The target was a C1q domain-containing protein from an unclassified Picosynechococcus, possibly just one domain of it.

Target sequence: MLRGLIKPDGTIYSGSGFTSRKISTGLYEITFSTRFADHPAVIATQDFPNTVNSSGGDTRDNAVVVDISQRKCRIKCGGGSGSASDRYFSFLAIGLR

Starting 69-residue minibinder: SDLHQKGNYRLNYSSDEREVVAVVETDYYRLILYAERIAPLVFSFEAVLVSKKSGEVIVERFVEDFSFQ

Co-folded model of the target and the binder:
Amino acid sequence: MLRGLIKPDGTIYSGSGFTSRKISTGLYEITFSTRFADHPAVIATQDFPNTVNSSGGDTRDNAVVVDISQRKCRIKCGGGSGSASDRYFSFLAIGLR
Amino acid sequence: SDLHQKGNYRLNYSSDEREVVAVVETDYYRLILYAERIAPLVFSFEAVLVSKKSGEVIVERFVEDFSFQ
């Protein structure tokens, strides 16, 4: 299992066993340090605690898992308008070795 | 890439009760994610994954702190 919390600039706030980068506005790539034996389950959510970016409280904001493989995944974050937007998000990647 | 189910989860910052916050099912796995708020911005998680191929069960427990500075 991997888990992490990613900053809007694509750097890691917390978590280990992966690397992270921002590809473009709102689009992030998580590269697993060790490949999964099968296609992992990946879930993500944007983080809107009351101390993170006051504009992030819109319930229409979303994190979409847009690609999954044994070695990486991509998450796309969007704002209330549906436009790609840089956001904090957390993710889980769970599967067998 | 293979066909798979996209998943999201949402945390309840208004309740301390242990809740199922995500259920993700793919051709390969069933995942249930439980969360319990243990402080205003801190959650205790339990992830239960069952392999459809082998029936193997993975249980992972962890704590996340969402107080960003």

The binder lay against the target's strands, with its Y9, V24, L31, L33 and L49 covering a greasy patch around target I43, L92 and I94. On one side, binder Y29 and I58 met target L96. On the other, binder E64 paired with target R3, and binder F68 nestled among loop and strand residues.

All structures and binding outcomes here came from computation, and none was measured. Each design was compared with the parent sequence, the best one up to that point.

## Design 1: L49A and E64R

Binder L49 rested on target I94, and E64 formed a salt bridge with target R3. With both substituted, predicted binding was judged worse. The model could not place the binder reliably. An arginine facing target R3 may have been repelled, though the two substitutions could not be separated.

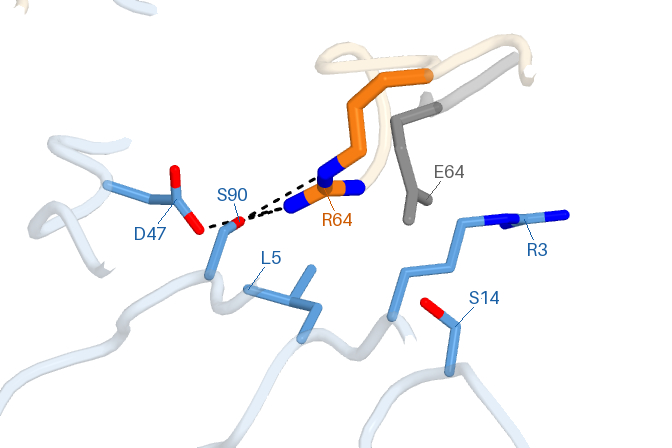
Binder E64R near target R3, L5 and D47, with the old side chain gray, the new one orange and target residues blue. The close-ups each come from a single predicted structure, whose polar contacts are dashed; the text goes by what most predictions agree on, which may be fewer bonds.

## Design 2: K6R and L41F

Binder K6 had no lasting target contact, and L41 only grazed target P49 and N50. Predicted binding stayed about where it was. R6 found no partner, while F41 reached target N50 and V52. Binder L33 lost target L92, perhaps offsetting that gain. The parent sequence was kept.

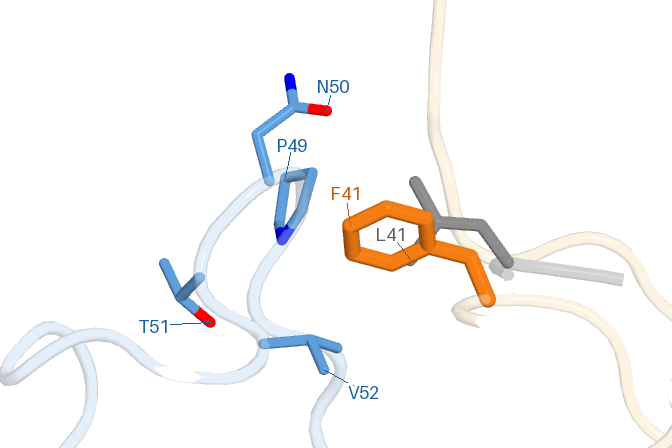
Binder L41F beside target P49, N50, T51 and V52.

## Design 3: Y9D and L41G

Binder Y9 lay across target I43, A44 and T45, hydrogen-bonding to S90 and, through its backbone, to T45. L41 was peripheral. The pair reduced predicted binding and left no dependable placement. Trading a broad ring for a small charge beside target I43 was the likelier cause.

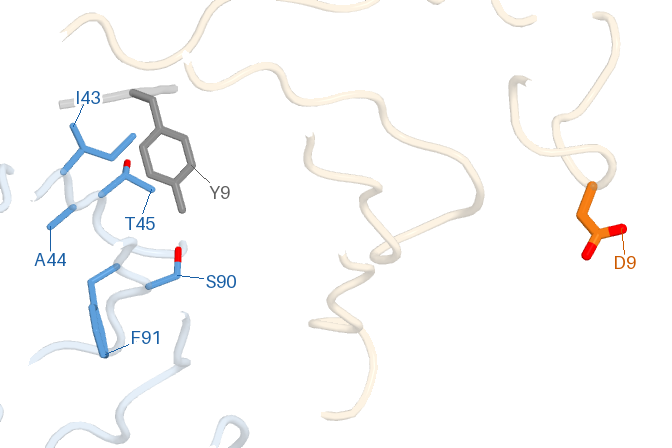
Binder Y9D, overlaid on the earlier pose, near target I43, A44, T45 and S90.

## Design 4: S44D and L49A

Binder S44 made no consistent target contact, while L49 touched target I94. The modeled complex suggested tighter binding, and this became the parent sequence.

D44 stayed clear of the target and A49 still touched target I94. Binder I58 gained target I94 and G95, and binder E56 reached target L96. The smaller alanine may have let that strand settle closer, although D44 could have contributed. In hindsight, this made E64R the stronger suspect in Design 1.

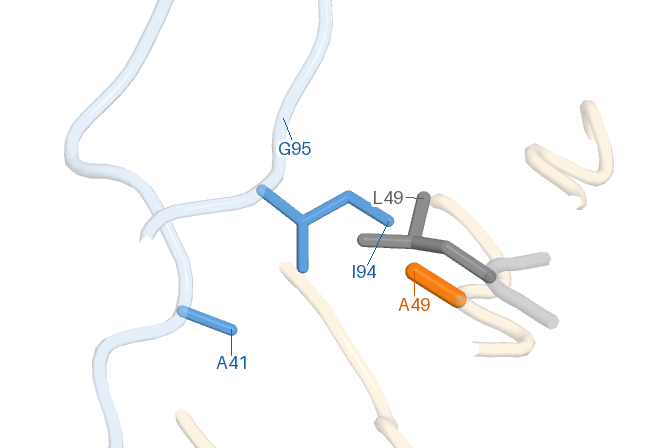
Binder L49A near target A41, I94 and G95.

## Design 5: S54A and E56D

Binder S54 brushed target L96, and E56 leaned against it. Predicted binding deteriorated sharply, with no trustworthy pose. The shorter aspartate may have fallen short of the leucine, but these modest contacts hardly explained so large a drop.

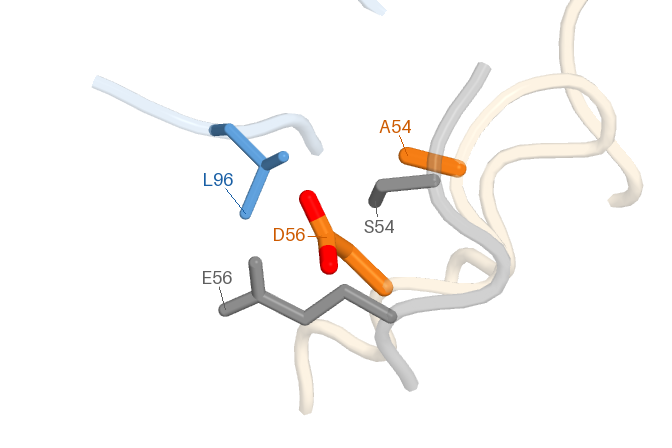
Binder S54A and E56D, overlaid on the earlier pose, beside target L96.

## Design 6: F62I and F68L

Binder F62 covered target M1 and R3, while F68 sat among target L5, Y13, D47, P49 and Y88. This binder was expected to bind far less avidly, and its position was uncertain. Both replacements were hydrophobic, suggesting that at least one site needed a ring's size or flat shape.

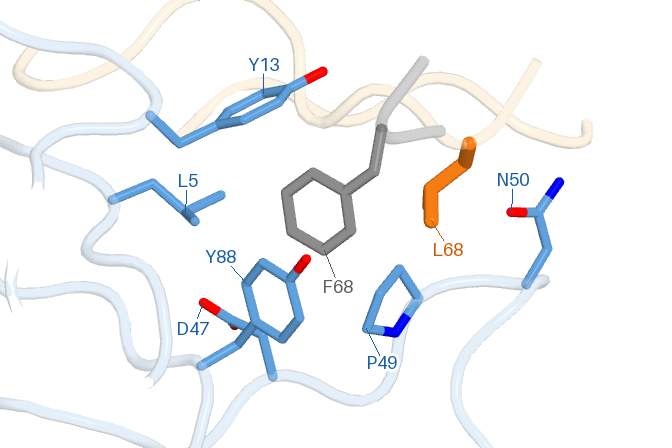
Binder F68L, overlaid on the earlier pose, among target L5, Y13, D47, P49 and Y88.

## Design 7: V24A and E64G

Binder V24 touched target I43, and E64 paired with target R3. The variant's predicted binding was worse, and no clear pose emerged. Alanine offered less greasy surface, while glycine removed a charge and could have loosened its strand. Either might have been responsible.

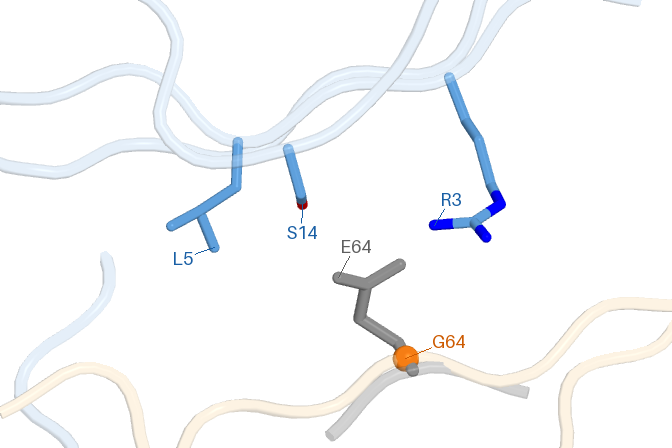
Binder E64G near target R3, L5 and S14.

## Design 8: L3Y and F66K

Binder L3 had no regular partner, and F66 lay against target L5 and D47. Here, computed binding got better, and both substitutions were carried forward.

Y3 touched target I68. K66 formed a salt bridge with target D47 and a hydrogen bond with target S90, although binder E64's bridge to target R3 dropped out. Lysine plausibly suited this acidic, polar spot better than a ring, but the credit belonged to the pair.

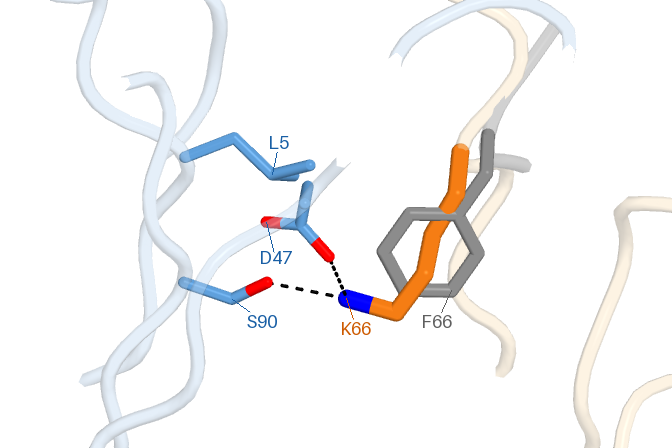
Binder F66K near target L5, D47 and S90.

## Design 9: A22V and F68Y

Binder A22 skimmed target I43, and F68 filled its five-residue pocket. Together, the substitutions greatly reduced predicted binding. V22 pressed on target I43, and Y68 hydrogen-bonded to target D47 but lost Y88. Binder Y9 also let go of target A44 and T45. Valine may have crowded Y9, or the added hydroxyl may have fitted the pocket poorly.

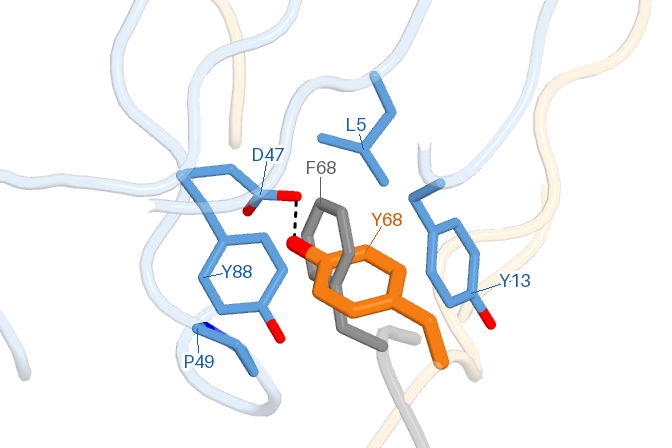
Binder F68Y among target L5, Y13, D47, P49 and Y88.

## Design 10: Y13L and Y28N

Binder Y13 lightly touched target D47 and T51, while Y28 rested on target D38 and H39. The model suggested that the pair tightened binding, making this the new parent sequence.

L13 had no persistent target contact. N28 kept target D38 and hydrogen-bonded to the backbone of target H39, while binder Y29 gained a hydrogen bond to target D38 and contact with L96. The compact amide probably fitted this polar loop and made room for its neighbor, though L13 could also have helped.

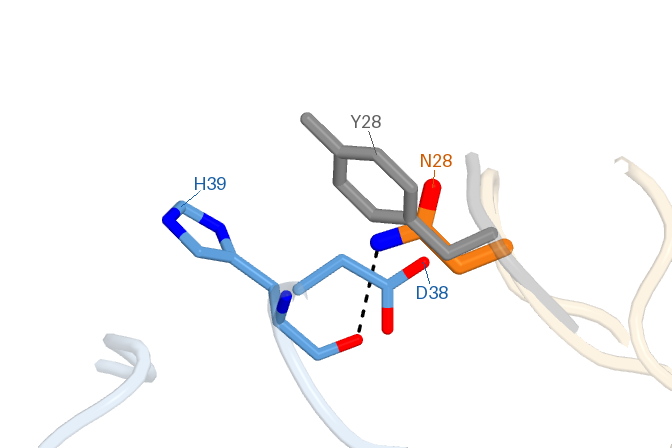
Binder Y28N beside target D38 and H39.

## Design 11: F62L and E64Q

Binder F62 lay on target M1 and R3. In this parent sequence, E64 touched target L5 and again bridged to R3. Predicted binding fell steeply, and the binder could not be placed with confidence. Despite looking conservative, the substitutions removed both the ring and the negative charge beside target R3, a likely explanation.

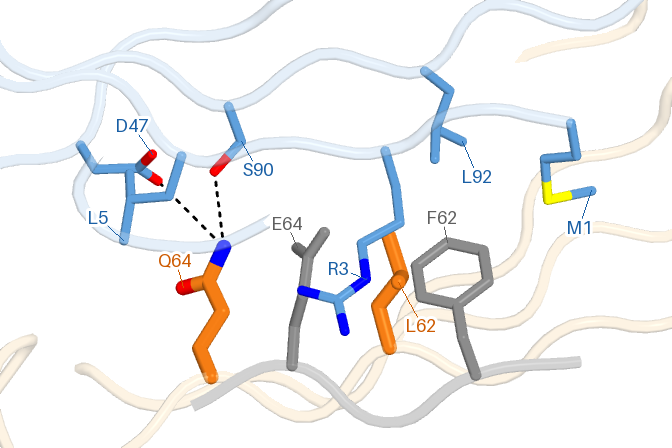
Binder F62L and E64Q near target M1, R3, L5 and L92.

## Design 12: A49G and I58D

Binder A49 touched target I94, and I58 spanned target I94, G95 and L96. The variant was expected to bind much less avidly and had no reliable pose. Aspartate put a charge where the target was greasy, and glycine removed the remaining methyl group, so both probably weakened the same patch.

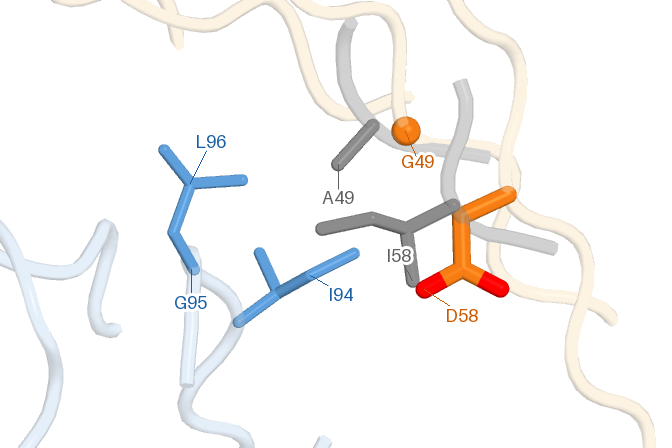
Binder I58D and A49G near target I94, G95 and L96.

## Design 13: K66F and F68H

Binder K66 engaged target D47 and S90, next to the pocket holding F68. Modeled binding was judged far worse. The binder shifted, F66 merely rested on target S90, and H68 kept target L5, D47 and Y88 but lost Y13 and P49. The missing salt bridge and the smaller, more polar ring probably both mattered.

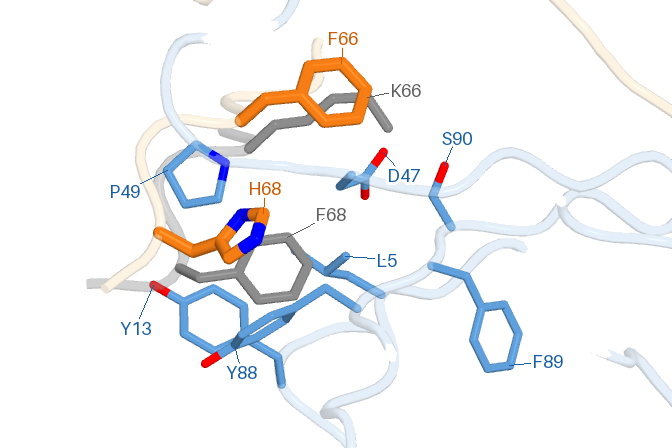
Binder F68H and K66F near target L5, Y13, D47, Y88 and S90.

## Design 14: A49I and D65I

Binder A49 met target I94, while D65 just reached target L5 and Y13. With two isoleucines, predicted binding got much worse, and the pose was unresolved. A branched side chain at 49 may have crowded the contact with target I94, though D65I could not be excluded.

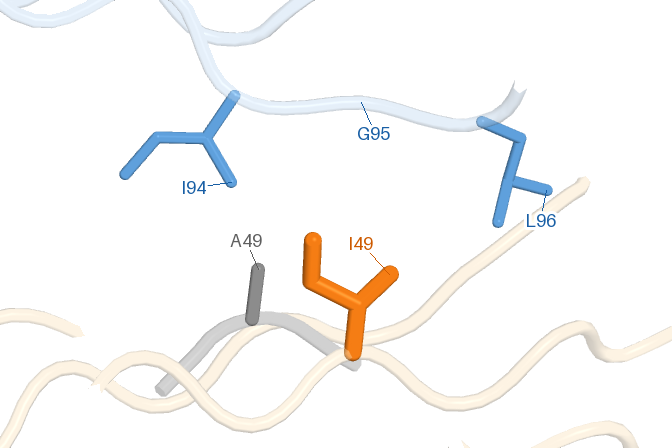
Binder A49I near target I94, G95 and L96.

## Design 15: A22G and E64M

Binder A22 grazed target I43, and E64 contacted target R3 and L5. The pair cut predicted binding heavily. G22 had no stable contact, and M64 turned to target S90. Binder Y3 gained a hydrogen bond to target P40's backbone, but binder Y9 lost its bond to target T45. As before, losing the acid beside target R3 was a plausible contributor.

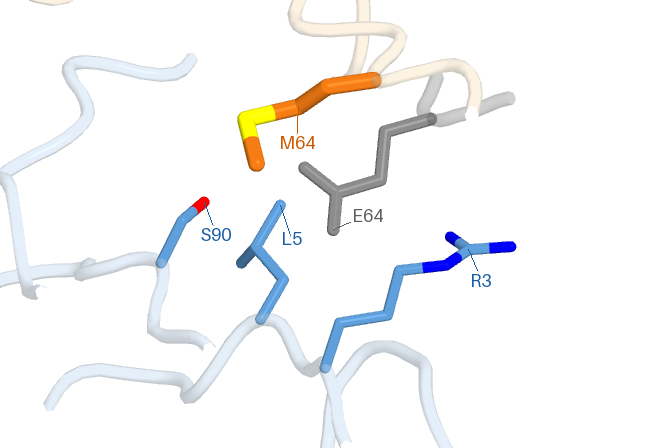
Binder E64M near target R3, L5 and S90.

## Design 16: I58V and F68A

Binder I58 covered target I94 through L96, and F68 occupied its pocket. The model indicated far looser binding, with a shifted pose. V58 lost target G95, and A68 only brushed target Y13. Nearby, binder E64, K66 and Q69 lost contacts with target L5, S90 and Y13, respectively, suggesting that the ring had anchored this whole end.

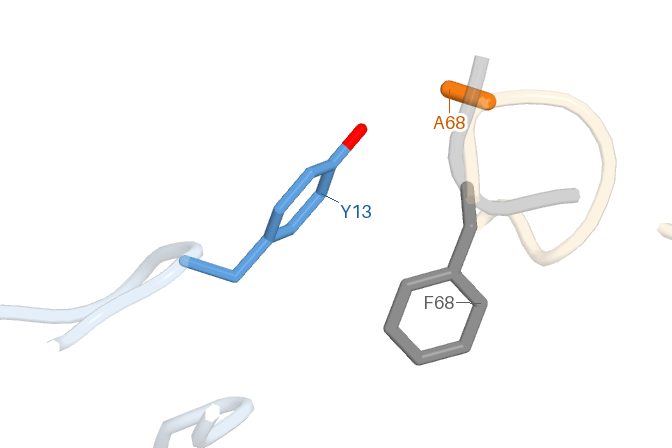
Binder F68A near target Y13, with the old binder overlaid on the new pose.

## Design 17: G7Y and K66E

Binder G7's backbone hydrogen-bonded to target T45, and K66 paired with target D47 and S90. Predicted binding deteriorated badly. Y7 found no partner, and E66 sat near the like-charged target D47. As the pose shifted, binder R10 took over target D47 and S90, while binder Y9 lost target I43, A44 and T45. Both charge repulsion and new bulk in the loop were likely causes.

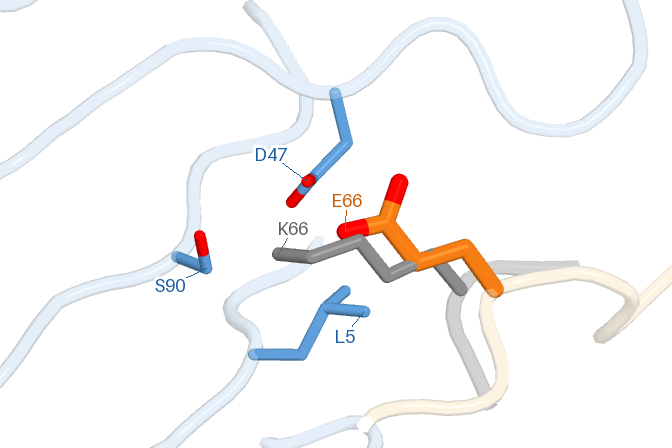
Binder K66E near target L5, D47 and S90.

## Design 18: A49I and K53R

Binder A49 touched target I94, and K53 formed a salt bridge with target D38. This binder was expected to bind far less avidly. I49 still touched target I94, but R53 lost the bridge, and binder T26, N28 and Y29 lost contacts with target A41, H39 and P40, respectively. Isoleucine may have propped this edge open, although it was never tested alone.

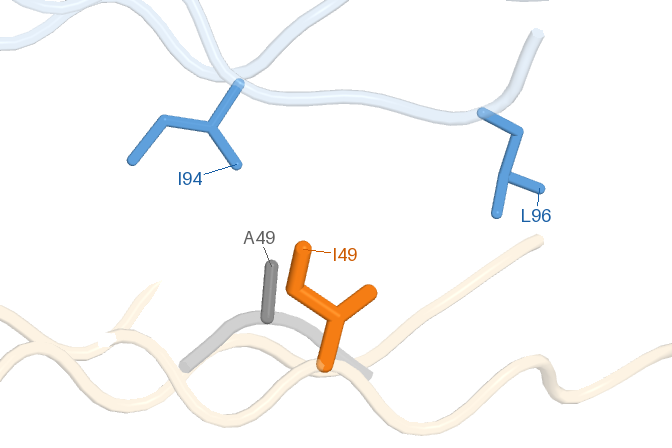
Binder A49I near target I94 and L96.

## Design 19: H4G and F68R

Binder H4 touched target F48 and hydrogen-bonded to its backbone, while F68 sat in its pocket. Computed binding was judged far worse. The pose shifted, G4 lost its contacts, and R68 only skimmed target Y13. The same neighboring contacts vanished as with F68A, suggesting that arginine could not stand in for the ring.

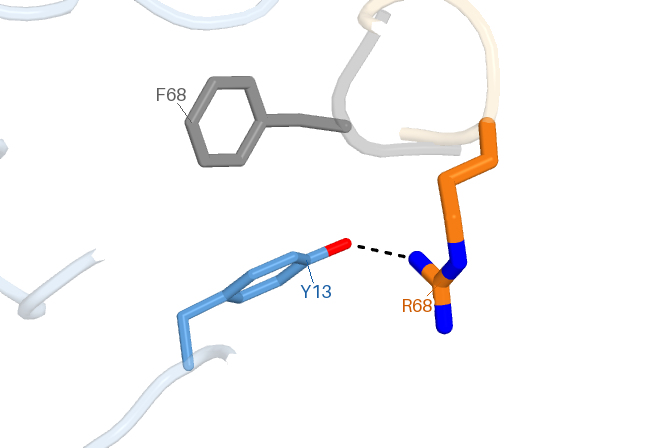
Binder F68R near target Y13, with the old binder overlaid on the new pose.

## The overall result

Design 10 was the best, carrying L3Y, Y13L, Y28N, S44D, L49A and F66K. Its predicted binding was far better than that of the starting design, and its interface was modeled with confidence.

Final sequence: SDYHQKGNYRLNLSSDEREVVAVVETDNYRLILYAERIAPLVFDFEAVAVSKKSGEVIVERFVEDKSFQ

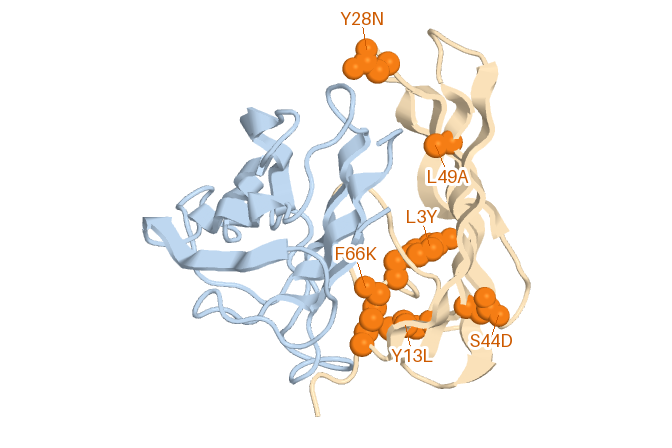
The final complex, with the target pale blue, the binder pale orange and side chains that differ from the start as orange spheres.

## What the target wanted

Because substitutions came in pairs, these preferences were inferences. The predictions favored a hydrophobic center, with binder Y9, V24 and L31 over target I43, and binder L31, A49 and I58 over target I94. Alanine appeared to suit position 49, where designs with glycine or isoleucine fared poorly. Binder residues 4 to 9 added hydrogen bonds along target A44 to F48, which argued for preserving that loop, including G7.

Around this center, the predictions favored phenylalanine at binder 62 over target M1 and R3, and at binder 68 in the pocket by target L5, Y13, P49 and Y88. They also favored complementary charges, with binder E64 facing target R3, K66 facing target D47 and K53 facing target D38. A small amide at binder 28, beside Y29, suited the target's D38 and H39 loop.

The changes to avoid, by these predictions, were replacing either phenylalanine, even with a close relative, removing or reversing the paired charges, and putting aspartate on the greasy patch at binder 9 or 58.